Interviewer: What is the target, and where does the binder sit?

Designer: It is an ADP ribosyltransferase domain-containing protein from Lactobacillaceae. The site spans a helical face and neighbouring strands and loops. Every structure and effect on binding here comes from computation, not measurement.

Interviewer: The target sequence is: MRLNIWDNDLQEKVHNLDSALSKMPIYDGKEPLQRDLFFMDYEKMDKFIKELSKGRFFVDKAYLSASKDHYGEGTEQVHMIIKHCKSARDVSKYNYNEQEVIFPRNTKFRIVKTYEQNGIMTVVMLEE

The starting binder, an 86-residue miniprotein, is: QSLLDLSQDELVVYLFDRVEAAFGGSLSDDNRDMIYILAMAAAYELMQELENAPRTDEDVQAVVEKYVQKVIDRVEAFRKARAEEQ

Predicted structure:
């Protein structure tokens, strides 16, 4: 199927996305935010892990979705812990899961620690 | 153009447009903001799944439709809960 959305009104809709997110309260809690990543393709996982291990920074071009709490089942290969959040928005107004926060697109994180335990790579990051 | 070629921004807009169509395209500003927020969350998960995917354009489309339906279901659940409060 071919989408025509990027032709004429993409800029307006991206603005509306950013506007909608900016109306949500800033997450100002002290708890680190957490995000689990799952890879079904181990070669892609290895590439991602190697890139994170080499880098001092991670920039997520997407709207990163994270949780105030960790409810992973132990099937994740990467566990992101995000501290010192500055721009995350609490989206509990619209979400059953009152634990969810969303970062604006292109948020930059400094990688401060990586370690592997029980087959899970944990990446500790600070929002720049 | 394949859905695999979409940036995350484009994918969120695609999900929004698909969900908006399910509700007839007549939405309040509050409902519209809600759909944008839910689409952002869904698009992140969708991108993760697509990076692990897929064999064909049909498989990619099926994954995308799964996430469209998840957002629709979430919107309907939210609206039902609000109606019961009132």
């Amino acid at each position: 199927m071919r989408l025509n959305i990027w032709d004429n009104d993409l800029q307006e809709k991206v603005h509306n996305l950013d506007s909608a997110l900016s109306k949500m309260p800033i997450y100002d809690g002290k708890e680190p935010l957490q995000r689990d990543l799952f890879f079904m393709d181990y070669e892609k996982m290895d590439k991602f892990i190697k890139e994170l291990s080499k880098g001092r920074f991670f920039v997520d071009k997407a709207y990163l979705s994270a949780s105030k709490d960790h409810y992973g089942e132990g099937t994740e290969q990467v566990h992101m812990i995000i501290k010192h959040c500055k721009s995350a928005r609490d989206v509990s107004k619209y979400n059953y899961n009152e634990q969810e926060v969303i970062f604006p697109r292109n948020t930059k994180f400094r990688i401060v620690k990586t370690y592997e335990q029980n087959g899970i790579m944990t990446v500790v990051m600070l929002e720049e | 153009q394949s859905l695999l070629d979409l940036s995350q921004d484009e994918l969120v807009v695609y999900l929004f447009d698909r969900v908006e169509a399910a509700f007839g395209g007549s939405l309040s500003d509050d409902n519209r903001d809600m759909i944008y927020i839910l689409a952002m969350a869904a698009a992140y998960e969708l991108m993760q799944e697509l990076e692990n995917a897929p064999r064909t354009d049909e498989d990619v489309q099926a994954v995308v439709e799964k996430y469209v339906q998840k957002v629709i279901d979430r919107v309907e659940a939210f609206r039902k809960a609000r109606a019961e409060e009132q």

How are edits compared?

Designer: Each is made in the parent sequence, the best binder so far, and is carried forward only if predicted to improve on it.

Interviewer: What happens to affinity with Gln48 to Phe, in the binder's second helix?

Designer: Predicted affinity holds steady. Gln48 rests against the target's Leu37, and the ring also reaches its Phe38 and Phe39, but the wider nonpolar contact brings no clear benefit.

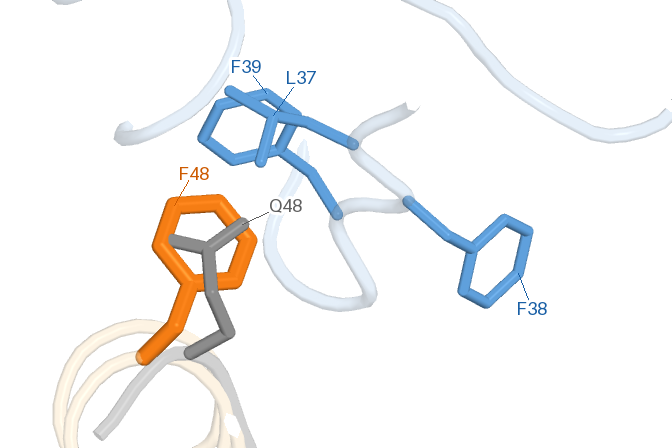
Gln48 to Phe beside Leu37, Phe38 and Phe39, with the old side chain gray, the new one orange and target residues blue. In every panel, a dashed line is a polar contact in that particular model; the text goes by what most predictions agree on, which may be fewer bonds.

Interviewer: Does Met34 to Trp, in the same helix, weaken or strengthen binding?

Designer: It weakens predicted binding. Both side chains touch the target's Tyr94, but the binder's Asp30 loses its hydrogen bond to that tyrosine and its salt bridge to target Lys93. The bulky ring may fit this loop poorly.

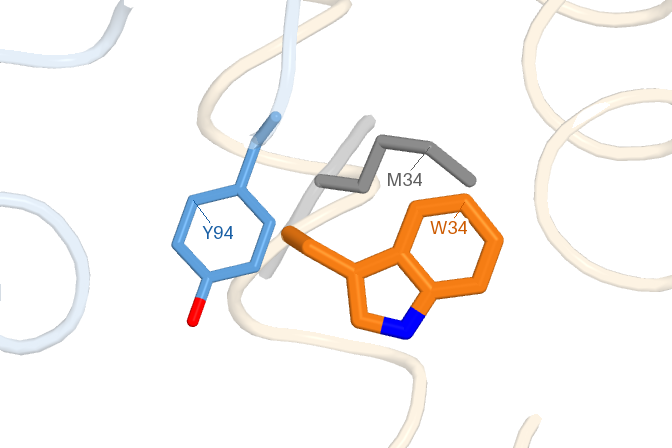
Met34 to Trp beside target Tyr94.

Interviewer: Which binds more strongly, the parent sequence or the Leu38 to Ala variant?

Designer: The parent sequence, by prediction. Leu38 only grazes the target's Tyr94, and alanine has no lasting contact. Farther along the second helix, the binder's Tyr44 and Glu51 lose hydrogen bonds, so leucine may help seat the helix.

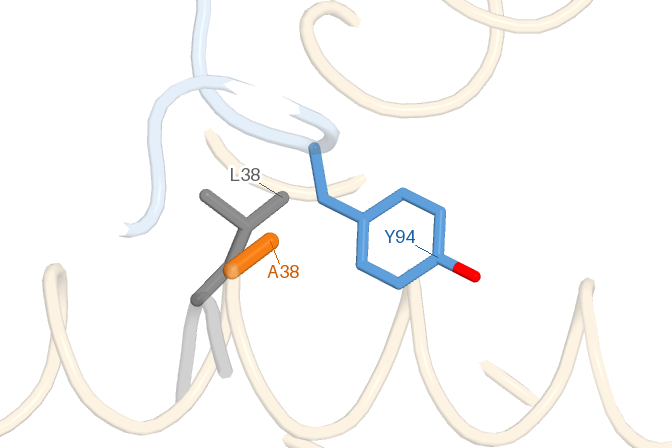
Leu38 to Ala near target Tyr94.

Interviewer: Up, down or flat for Val13 to Phe, in the first helix?

Designer: Flat, as modelled. Valine lies against the target's Leu10, Lys13 and Leu17, and phenylalanine adds Val14. However, the binder's Asp17 loses its salt bridge to Lys13, perhaps offsetting the gain.

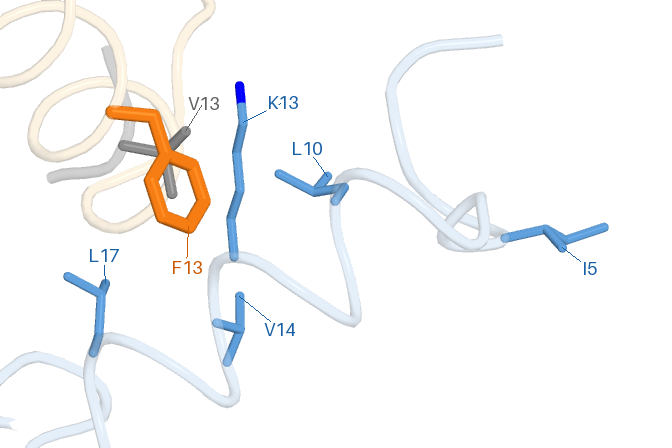
Val13 to Phe among target Leu10, Lys13, Val14 and Leu17.

Interviewer: How does affinity respond to Met40 to Arg, in the second helix?

Designer: Predicted affinity falls. Methionine nestles among the target's Leu17, Leu21, Tyr63 and Ile102. Arginine keeps those neighbours, adding a salt bridge to Asp18 and a hydrogen bond to the Leu17 backbone. Putting a charge in such greasy surroundings probably costs more than those bonds repay.

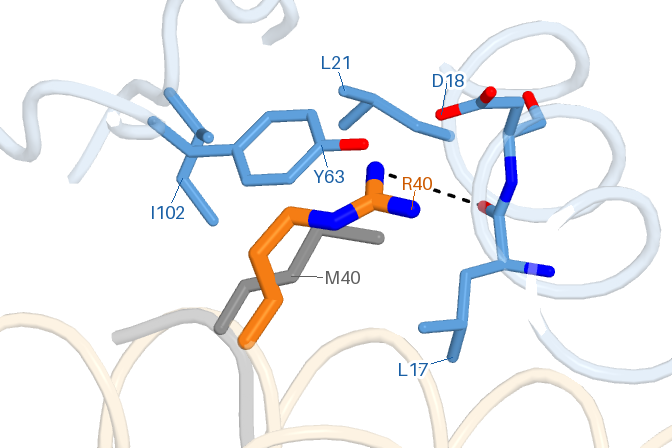
Met40 to Arg with target Leu17, Asp18, Leu21, Tyr63 and Ile102.

Interviewer: Does Leu3 to Phe, in the binder's opening loop, strengthen or weaken binding?

Designer: Neither, in the prediction. Either residue leans on the target's own Leu3. The binder's Glu10 picks up contact with target Trp6, to no evident effect.

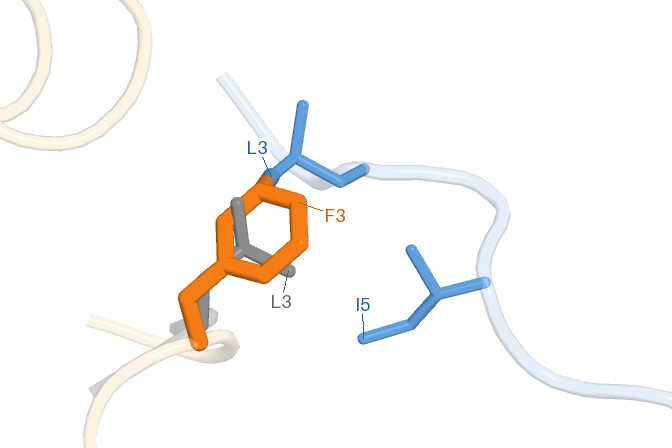
Leu3 to Phe near target Leu3 and Ile5.

Interviewer: How does Ala77 to Val, in the third helix, rank against the parent sequence?

Designer: Their computed binding looks equivalent. Alanine just brushes the target's Tyr96 and valine makes no persistent contact, so little seems at stake here.

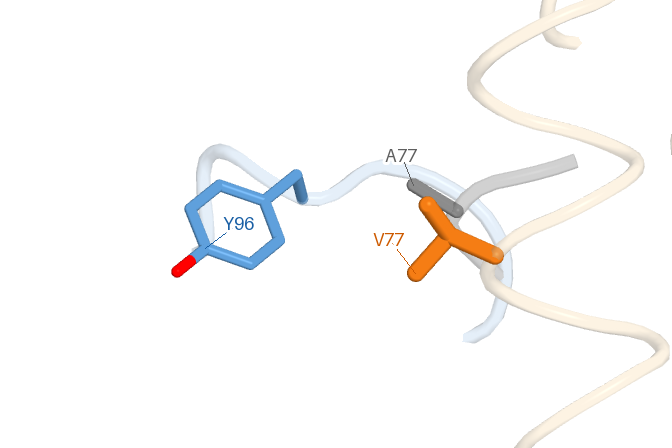
Ala77 to Val near target Tyr96.

Interviewer: Is Leu6 to Tyr, in the opening loop, up, down or flat?

Designer: The prediction is flat. Leucine sits against the target's Trp6, whereas tyrosine only skims Trp6 and Arg2. Close contact here appears dispensable.

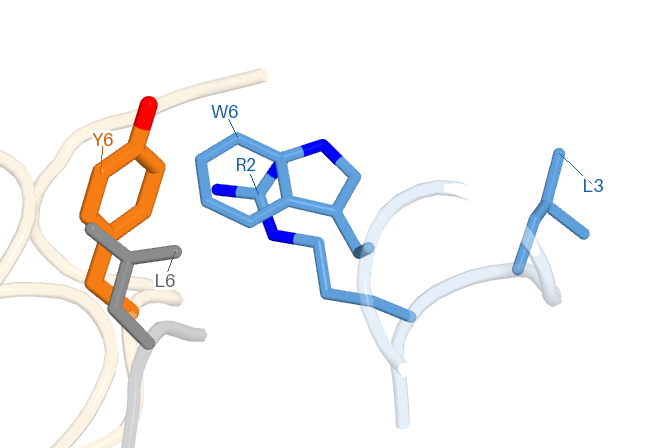
Leu6 to Tyr near target Arg2, Leu3 and Trp6.

Interviewer: What does Ala41 to Arg, in the second helix, do to affinity?

Designer: Expected affinity stays level. Alanine hardly reaches the target's Ser65, Glu100 and Ile102. Arginine forms a salt bridge with Glu100, but the one between binder Glu45 and target Arg35 disappears, possibly an even trade.

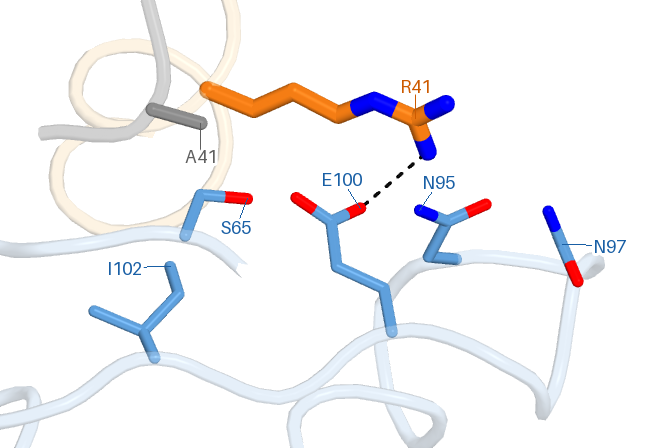
Ala41 to Arg near target Ser65, Glu100 and Ile102.

Interviewer: Does Glu51 to Phe, late in that helix, weaken or strengthen binding?

Designer: Neither; modelled binding is steady. A backbone hydrogen bond with the target's Lys44 gives way to contact with its Phe39. The binder's Tyr44 also loses its hydrogen bond to target Asp60, without a net penalty.

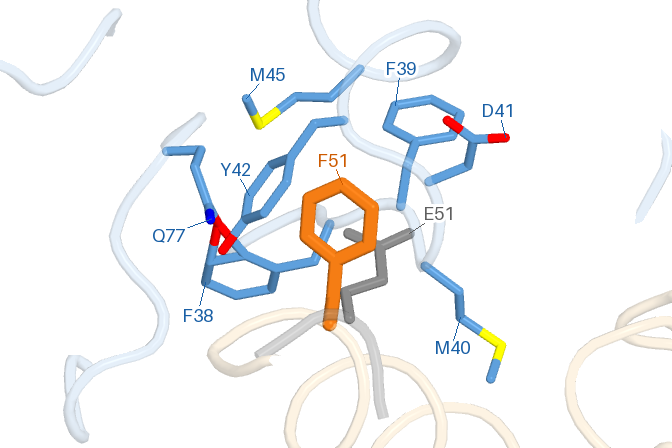
Glu51 to Phe near target Phe38, Phe39 and Met40, with the old binder overlaid on the new pose.

Interviewer: Which is stronger, Met34 to Lys or the parent sequence?

Designer: The parent sequence is predicted to bind more strongly. Lysine still touches the target's Tyr94, but, as with tryptophan, binder Asp30 lets go of target Lys93 and Tyr94. A flexible, uncharged chain of moderate size may suit this spot best.

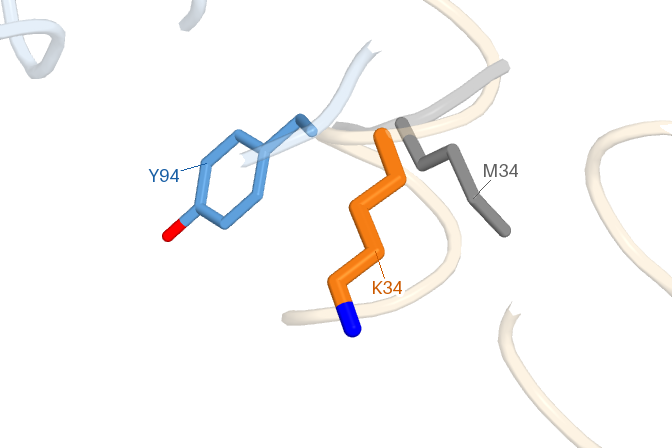
Met34 to Lys beside target Tyr94.

Interviewer: Up, down or flat for Glu45 to Ser, in the second helix?

Designer: Flat, by computation. The salt bridge to the target's Arg35 becomes a hydrogen bond, suggesting that the charge is not essential.

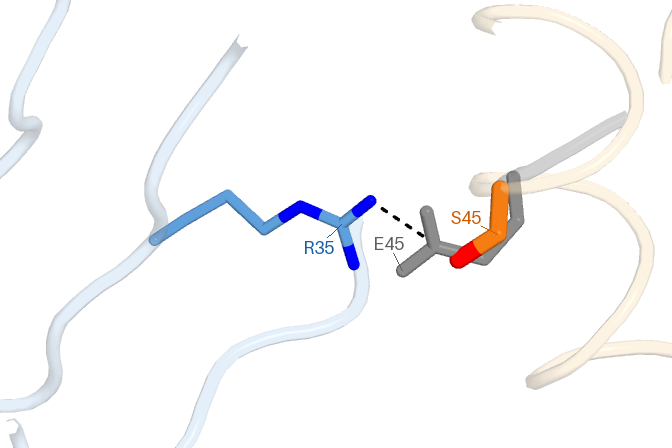
Glu45 to Ser beside target Arg35.

Interviewer: What happens to affinity with Asn52 to Val, toward that helix's end?

Designer: Predicted affinity holds. Asparagine hydrogen-bonds to the backbone of the target's Phe38 and Met40. Valine has no polar group for that and merely touches target Met40, so those bonds seem to contribute little.

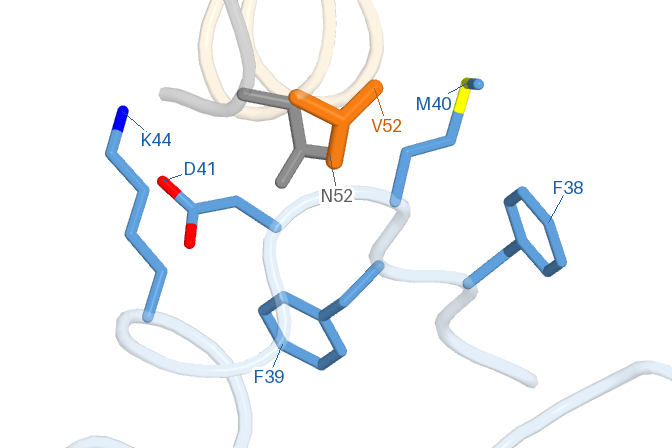
Asn52 to Val near target Phe38, Phe39 and Met40.

Interviewer: Does Phe78 to Gln, in the third helix, strengthen or weaken binding?

Designer: Neither is expected. The ring lies against the target's Tyr94, while glutamine makes only glancing contact with its Lys93 and Tyr96. This aromatic pairing looks optional.

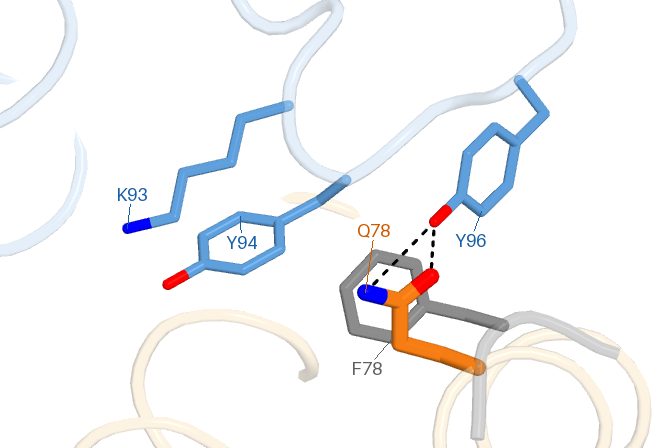
Phe78 to Gln near target Lys93, Tyr94 and Tyr96.

Interviewer: How does Leu50 to Ile, in the second helix, compare with the parent sequence?

Designer: They look equivalent in the prediction. Neither side chain stays in touch with the target. Some contacts slip elsewhere, including binder Asp9 with target Val14, at no apparent cost.

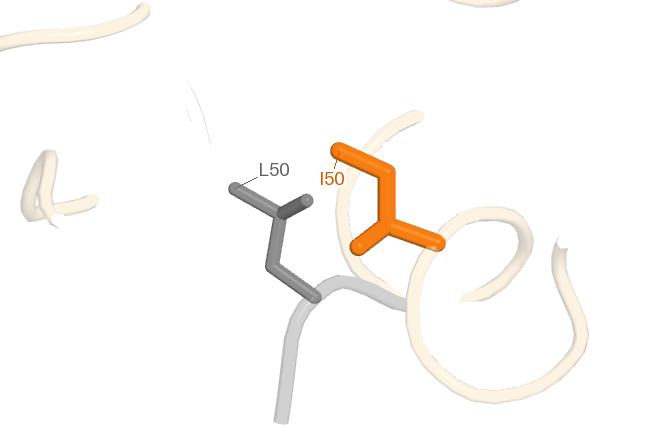
Leu50 to Ile, with no target residue near enough to draw.

Interviewer: Is Glu10 to Lys, in the first helix, up, down or flat?

Designer: Predicted binding is flat. Both touch the target's Leu10, probably through their carbon chains, which would explain the indifference to charge. Elsewhere, binder Arg74 gains a salt bridge with target Glu98.

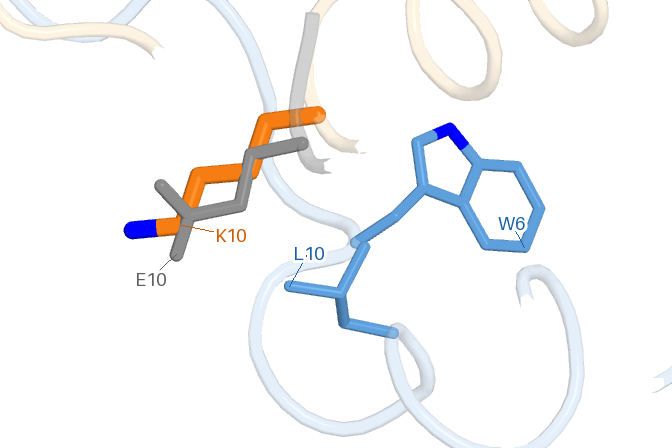
Glu10 to Lys near target Trp6 and Leu10.

Interviewer: What does the binder's Met40 to Leu do to affinity?

Designer: Predicted affinity rises, and this variant becomes the parent sequence. Leucine meets the same target residues, Leu17, Leu21, Tyr63 and Ile102, but the pose shifts. Binder Tyr36 now reaches target Lys13, and binder Leu38 settles onto target Tyr94. Leucine's less flexible, nonpolar shape may fit the pocket better.

The gain comes although binder Glu45 approaches the like-charged target Glu100 and binder Asp30 loses its contacts. That loss alone may therefore not explain the Met34 variants.

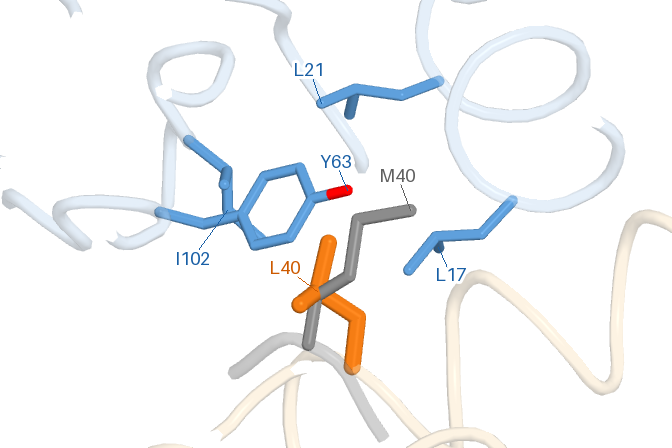
Met40 to Leu among target Leu17, Leu21, Tyr63 and Ile102.

Interviewer: Does Leu40 to Ile weaken or strengthen binding?

Designer: It weakens modelled binding, so leucine stays. Isoleucine keeps the target's Leu17, Tyr63 and Ile102 but misses Leu21, and binder Tyr36 comes off target Lys13. The isomers are similarly greasy, so branching nearer the backbone probably spoils the fit.

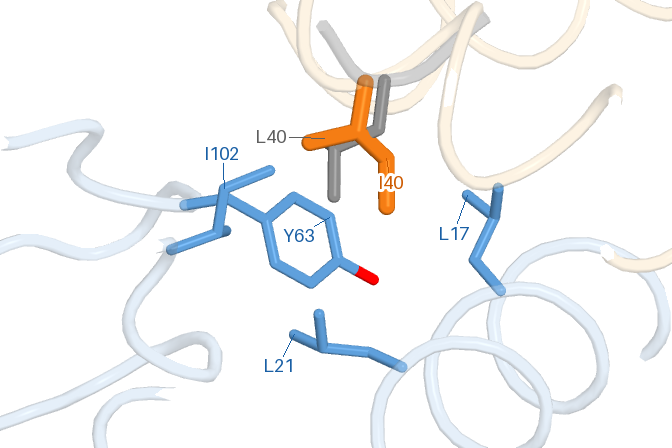
Leu40 to Ile among target Leu17, Leu21, Tyr63 and Ile102.

Interviewer: Which binds more strongly, the parent sequence or Tyr44 to Phe, a helical turn along?

Designer: The variant appears stronger in the prediction and is kept. In the parent sequence, tyrosine hydrogen-bonds to the target's Arg35 and touches its Leu64 and Ser65. Phenylalanine leaves Arg35, retains Leu64 and Ser65, and reaches Tyr63 and Ile102, while binder Gln48 gains contact with target Phe38. Without the hydroxyl, the ring can presumably settle into the nonpolar patch beside binder Leu40.

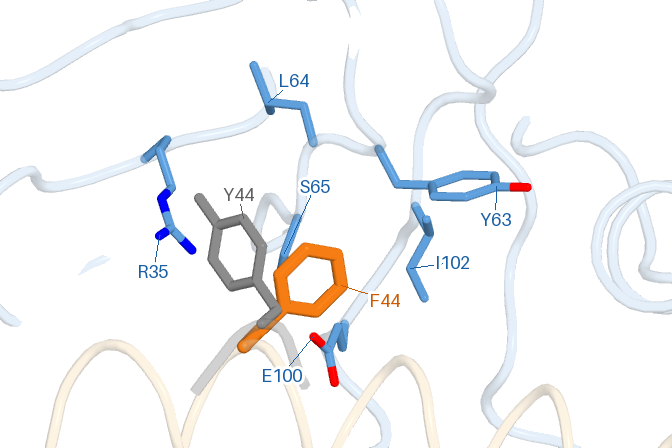
Tyr44 to Phe near target Arg35, Tyr63, Leu64, Ser65 and Ile102.

Interviewer: Which design is best overall?

Designer: The one combining Met40 to Leu with Tyr44 to Phe. It is predicted to bind far better than the starting binder, with a confidently modelled interface. Its sequence is: QSLLDLSQDELVVYLFDRVEAAFGGSLSDDNRDMIYILALAAAFELMQELENAPRTDEDVQAVVEKYVQKVIDRVEAFRKARAEEQ

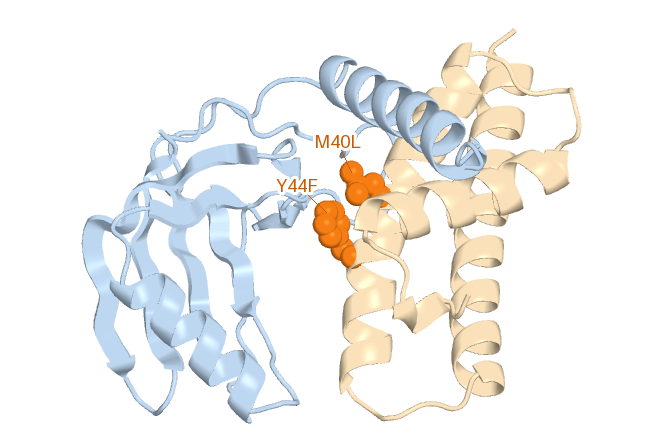
The final complex, with the target pale blue, the binder pale orange and the changed side chains as orange spheres.

Interviewer: What does this target want from a binder?

Designer: The predictions favor a nonpolar centre on the second helix: Leu40 against the target's Leu17, Tyr63 and Ile102, and Phe44 against its Tyr63, Leu64, Ser65 and Ile102. They also favor keeping binder Met34 and Leu38 by target Tyr94. The binder's Ile37 adds nonpolar contact, and its Asp9, Asp17 and Asp33 pair with target Arg105, Lys13 and Lys23, though none of these was varied.

In the binder, the predictions argue against arginine or isoleucine at 40, tryptophan or lysine at 34, alanine at 38 and a ring hydroxyl at 44. Extra rings and salt bridges around the edges bring no clear predicted gain, so the central fit deserves attention first.